# A nanobody against a barstar family protein, mutation by mutation

The nanobody covered a mostly helical surface on its target, a barstar family protein. Tryptophans and isoleucines gave this face a hydrophobic character, and several aspartates lay among them. What each mutation did was deduced from a computed assessment of the modelled interface, so neither structures nor outcomes were measured.

Target sequence: MIESTEAKHIAEECGHGDWLIIFLPAGIASKDQLFDAVRSTCPLVPPLYSNRSWDALADSLWSGLSEVEQERIAIFWPNAGRMKVLEPEAFSIVTDILIDLCASLADSNVTASRAKTLLIFQTSS

Starting nanobody: QVQLVETGGGLVQPGGSLKLSCAASGSIVSSYIMGWYRQAPGKQRELVATMFRGGSGASEDSVKGRFTISRDNAKNTVYLQMNSLKPEDTAVYYCNAKVYRSPEYNYWGQGTQVTVSS

Residues are numbered sequentially along each chain, without an antibody numbering scheme. In the starting model, the binder's CDR2 loop lay against target Trp54 and the helix bearing Ile93, Asp96, Ile97 and Asp100. CDR3 reached target Asp55, Asp59, Trp62 and Val110, while framework residues met target Arg52, Ser53 and Asp55. Each mutant was made from the best design so far, called the parent, and compared with it.

## Phe52Ala

Binder Phe52, in CDR2, rested against target Trp54, Ile93 and Ile97. Relative to the parent, Phe52Ala was predicted to bind far worse. The mutant could not be placed reliably on the target. Cutting the ring back to a methyl group presumably left that hydrophobic patch uncovered.

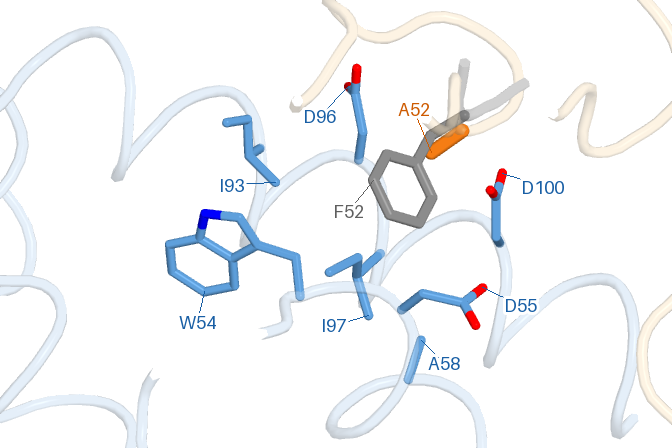
Phe52Ala is laid onto the parent's pose, with the old side chain gray, the new one orange and target residues, including Trp54, Ile93 and Ile97, blue. In every panel, a dashed line is a polar contact in that particular model; the text counts only contacts that most of the models share.

## Phe52Tyr and Gly57Leu

This mutant added a hydroxyl to the same ring and a leucine side chain at binder Gly57, which had only grazed target Ile93. For this pair, predicted binding deteriorated sharply, and no dependable pose emerged. Burying a hydroxyl among nonpolar groups could be costly, as could crowding a glycine site, but the effects could not be separated.

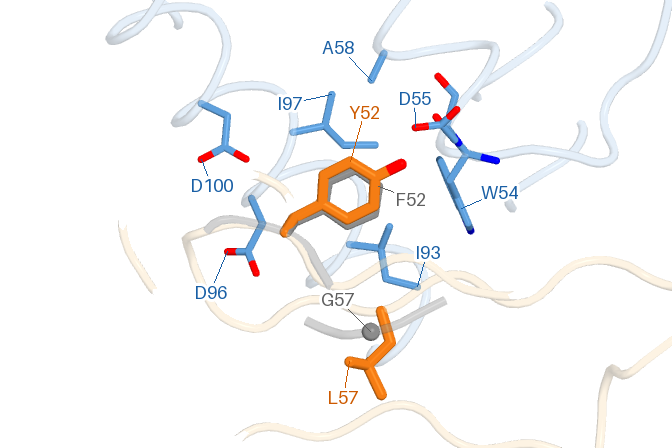
Phe52Tyr and Gly57Leu are overlaid on the parent's pose near target Trp54, Ile93 and Ile97.

## Phe52His

Histidine offered a different ring where binder Phe52 met the target's tryptophan and isoleucines. The prediction suggested that Phe52His made the nanobody a much weaker binder than the parent. Its placement was uncertain. Imidazole is smaller and more polar than a phenyl ring, so aromaticity alone was apparently insufficient.

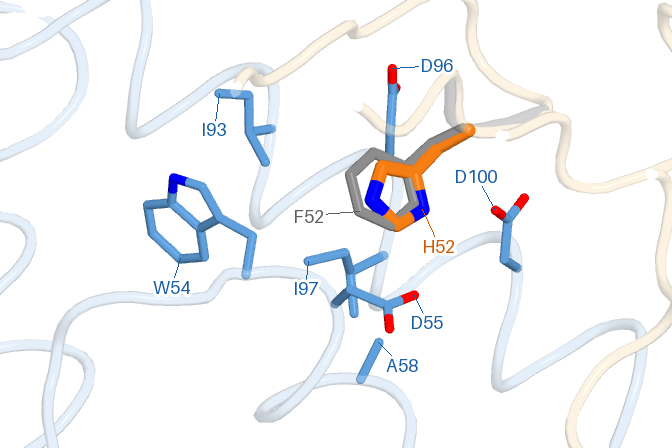
Phe52His is shown on the parent's pose beside target Trp54, Ile93 and Ile97.

## Tyr100Asp

Binder Tyr100, in CDR3, hydrogen-bonded to target Asp55 and lay against that residue, Ala58, Asp59 and Trp62. Introducing Tyr100Asp brought a steep decline in predicted binding, with no trustworthy pose. The likely cost was the loss of a broad aromatic surface, perhaps compounded by putting a negative charge near the target's aspartates.

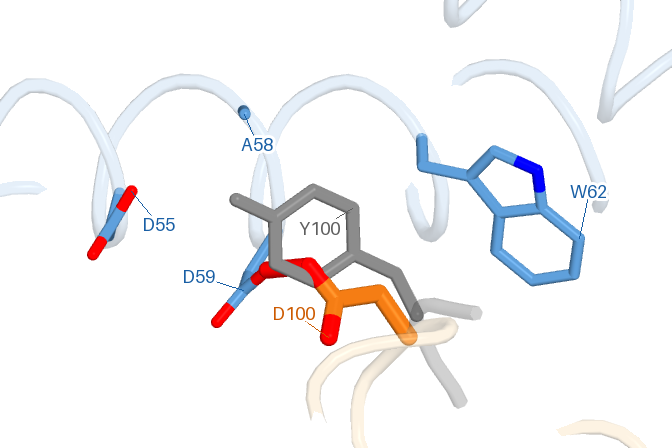
Tyr100Asp is shown with target Asp55, Ala58, Asp59 and Trp62.

## Phe52Asp and Tyr105Ser

Here aspartate replaced binder Phe52 on the hydrophobic patch, and serine replaced CDR3 Tyr105, which brushed target Asn109. When both were introduced into the parent, modelled binding fell heavily and the complex became ill defined. A carboxylate would suit that patch poorly, although Tyr105Ser may also have contributed.

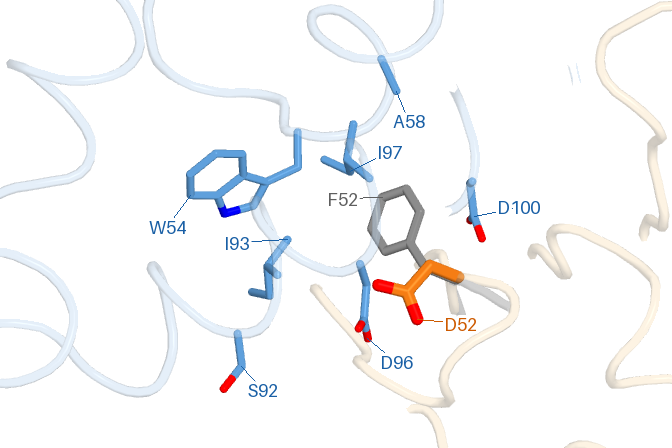
Phe52Asp is laid onto the parent's pose among target Trp54, Ile93, Asp96 and Ile97.

## Thr50Asn and Arg101Glu

Binder Thr50, in CDR2, made marginal contact with target Asp55, while Arg101, in CDR3, leaned on target Trp62 and Ser63. Relative to the parent, the double mutant was expected to bind far worse. No reliable arrangement was found. Reversing a charge near an acidic surface is a plausible cause, but neither mutation was tried alone.

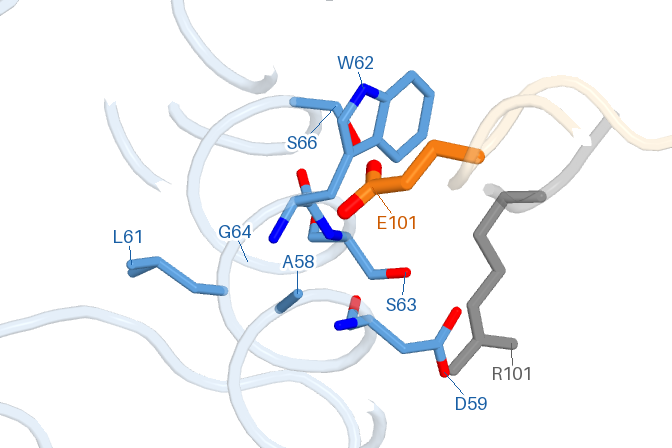
Arg101Glu is overlaid on the parent's pose near target Asp59, Trp62 and Ser63.

## Gly54Arg

Binder Gly54, in CDR2, sat just within reach of target Asp96 and Asp100. For the Gly54Arg mutant, predicted binding deteriorated. The arginine formed salt bridges with target Asp55 and Asp100 and contacted Ile97, but the nanobody took up a different pose. The original fit may have had no room for a long side chain here, and the new charge pairs apparently did not make up for the move.

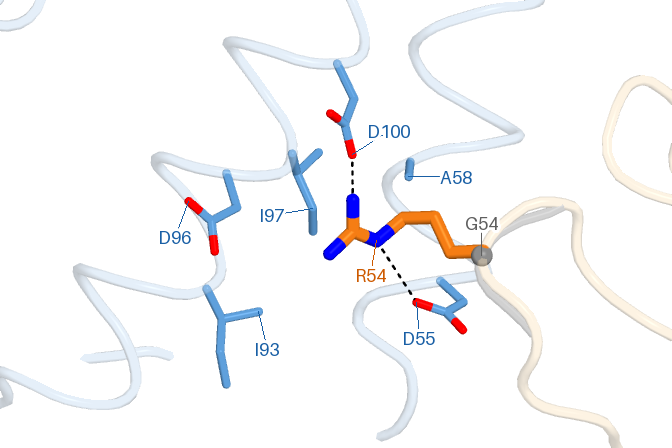
Gly54Arg is shown with the old binder laid onto the new pose, near target Asp55, Ile97 and Asp100.

## Val99Lys

Binder Val99, in CDR3, made a hydrophobic contact with target Val110. By prediction, Val99Lys left the nanobody much less able to bind than the parent, and its position was unresolved. A long, charged side chain may have matched the target's valine poorly or disturbed the shape of CDR3.

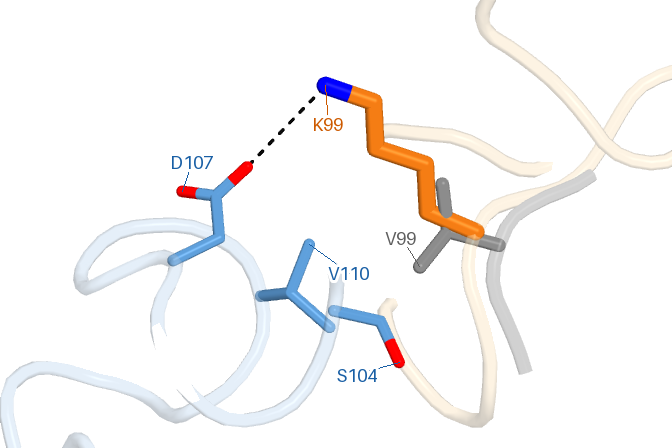
Val99Lys is shown with target Ser104, Asp107 and Val110.

## Ser56Thr

Binder Ser56, in CDR2, lay against target Ile93 and Asp96. It hydrogen-bonded to the backbone of target Ser92 and, through both its side chain and backbone, to Asp96. Introducing Ser56Thr gave an improvement in predicted binding, and this mutant became the parent.

Threonine kept the contacts with target Ile93 and Asp96 but lost the bond to Ser92. The backbones of binder Gly54 and Gly55 now also bonded to target Asp96, while binder Arg53 lost its backbone bond to target Asp100. Binder Tyr100 left target Asp55 and hydrogen-bonded to target Asp100. Threonine retains a hydroxyl while its branching restricts the backbone, which may have settled the loop around the target's Asp96.

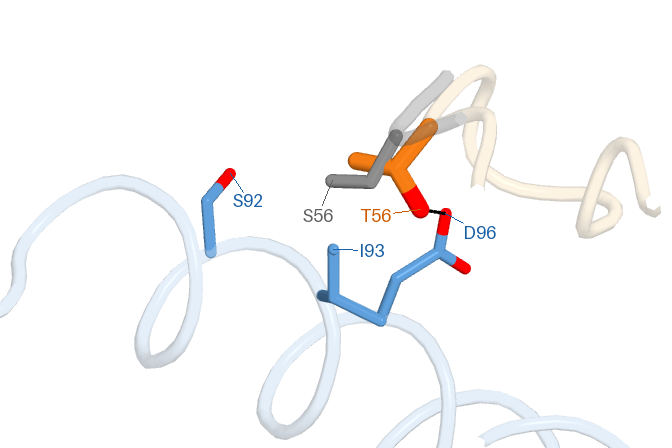
Ser56Thr is shown with target Ser92, Ile93 and Asp96.

## Phe52Pro and Tyr100Asn

In the new parent, binder Phe52 touched target Trp54, Asp55, Ile93 and Ile97. Binder Tyr100 contacted target Ala58, Trp62, Leu101 and Ser104 as well as Asp100. When Phe52Pro and Tyr100Asn were introduced together, computed binding declined severely, leaving no credible pose. Both loops lost an aromatic ring, and proline may also have distorted CDR2, so the cause could not be assigned to either mutation.

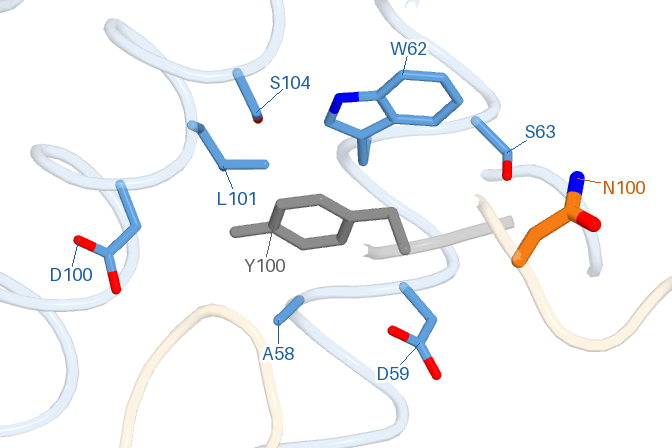
Tyr100Asn is shown with target Ala58, Trp62, Asp100, Leu101 and Ser104.

## Ser102Gly

Binder Ser102, in CDR3, only skimmed target Val110. Relative to the parent, Ser102Gly was predicted to bind far worse, and the mutant had no well-defined placement. So slight a contact does not explain the result. Glycine may have made the loop too flexible.

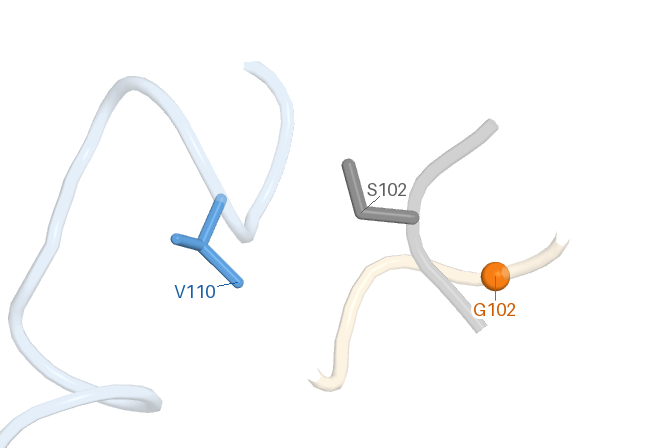
Ser102Gly is laid onto the parent's pose beside target Val110.

## Arg53Lys

Binder Arg53, in CDR2, lay against target Asp100 and formed a salt bridge with it. For the Arg53Lys mutant, modelled binding weakened. The lysine found no lasting partner, binder Phe52 lost contact with target Asp55, and binder Arg101 lost its bonds to target Asp59 and Ser63. Lysine keeps the charge but has less reach and fewer hydrogen-bond donors, which seems to have mattered in this parent.

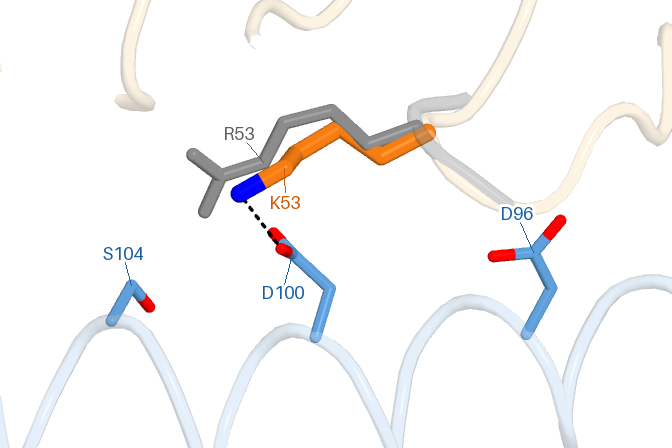
Arg53Lys is shown with target Asp96, Asp100 and Ser104.

## Arg101Ser

In the parent, binder Arg101 formed a salt bridge with target Asp59 and a hydrogen bond with Ser63. Arg101Ser was predicted to leave the nanobody about equally able to bind, and it was not carried forward. The serine made only glancing contact with target Asp59, Trp62 and Ser63. The arginine's bonds probably gave little net benefit, as often happens when water competes for the same groups.

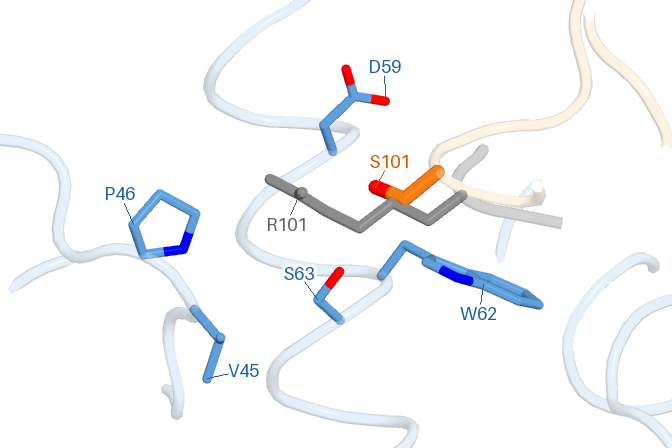
Arg101Ser is shown with target Asp59, Trp62 and Ser63.

## Tyr100Met

Methionine replaced binder Tyr100, which spanned target Ala58, Trp62, Leu101 and Ser104 and hydrogen-bonded to target Asp100. Introducing it produced a large drop in expected binding, with no convincing pose. As with aspartate and asparagine at this position, both ring and hydroxyl were gone, and a flexible hydrophobic chain apparently could not stand in for them.

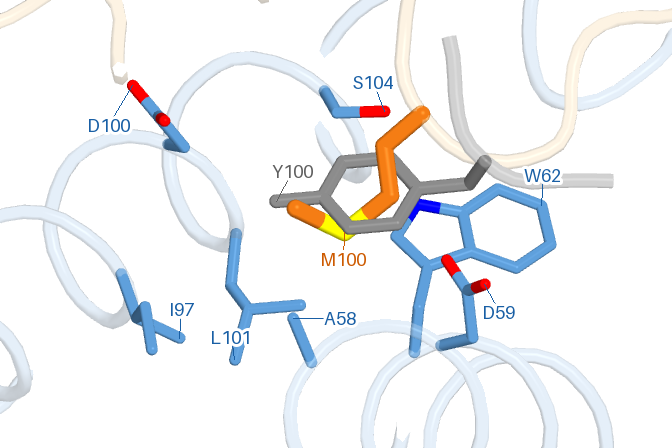
Tyr100Met is shown with target Ala58, Trp62, Asp100 and Leu101.

## Ile33Arg and Arg53Lys

Binder Ile33, in CDR1, scarcely reached target Asp100, the salt-bridge partner of binder Arg53. When Ile33Arg and Arg53Lys were introduced into the parent, predicted binding improved. The double mutant, still carrying Thr56, became the new parent.

Binder Arg33 formed salt bridges with target Asp55 and Asp59, and this time Lys53 held the bridge to target Asp100. Binder Lys98 gained a bridge to target Asp59, while binder Arg101 gave up its own and settled against target Trp62. Since Arg53Lys alone had weakened the same parent in the predictions, the gain probably came from Arg33 complementing the acidic pair. Ile33Arg was never tried alone, so whether lysine was preferable at position 53 in its company remained open.

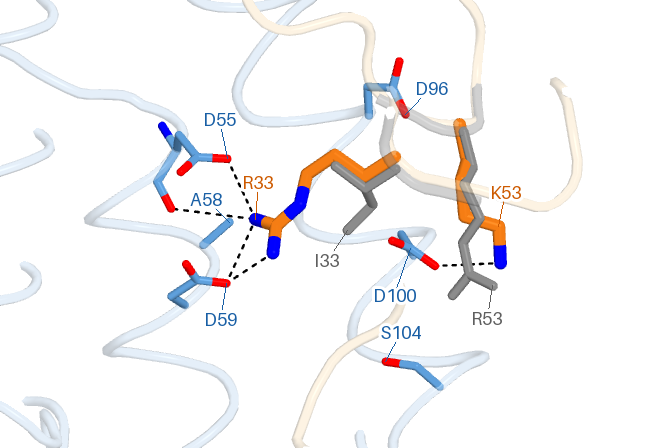
Ile33Arg and Arg53Lys are shown with target Asp55, Asp59 and Asp100.

## Phe52Leu

Binder Phe52 now nestled among target Trp54, Asp55, Ile93, Asp96 and Ile97. Relative to the parent, Phe52Leu was predicted to bind far worse, and its pose was unreliable. Leucine is hydrophobic but smaller and branched, which suggests that the site depended on the phenyl ring's size and flatness too.

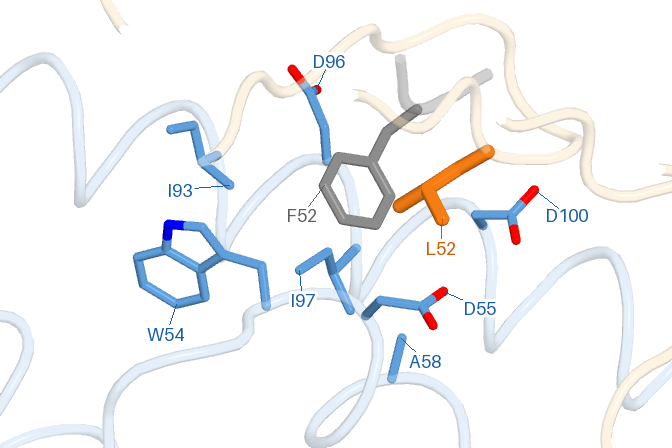
Phe52Leu is shown with target Trp54, Asp55, Ile93, Asp96 and Ile97.

## The design with Ile33Arg, Arg53Lys and Ser56Thr

The best design overall carried these three mutations. It was predicted to bind far better than the starting nanobody, and its interface was modelled with confidence.

Final sequence: QVQLVETGGGLVQPGGSLKLSCAASGSIVSSYRMGWYRQAPGKQRELVATMFKGGTGASEDSVKGRFTISRDNAKNTVYLQMNSLKPEDTAVYYCNAKVYRSPEYNYWGQGTQVTVSS

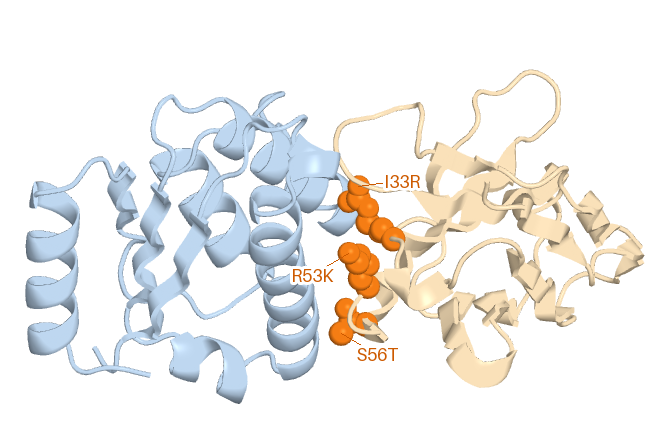
The whole final complex is shown with the target pale blue, the binder pale orange and the side chains changed by Ile33Arg, Arg53Lys and Ser56Thr as orange spheres.

## What this target wants from a binder

The predictions favored two aromatic anchors: binder Phe52 on target Trp54, Ile93 and Ile97, and binder Tyr100 against target Ala58, Trp62 and Leu101. No replacement tried at either position was tolerated, even a hydrophobic one.

Around these anchors, they favored well-placed partners for the target's aspartates. Binder Arg33 and Lys98 paired with target Asp55 and Asp59, and a basic residue at binder position 53 paired with target Asp100. Binder Thr56 and the backbones of Gly54 and Gly55 hydrogen-bonded to target Asp96. Framework residues Leu47, Glu60 and Asp61 also touched the target but were never varied, while binder position 101 accepted serine in the one parent where it was tried.

The predictions argued against adding positive charge indiscriminately, since arginine at binder position 54 and lysine at 99 both fared poorly. They also disfavored glycine at binder position 102. Every mutant that brought a new acidic residue to this acidic face had much weaker predicted binding, although only Tyr100Asp was tried alone.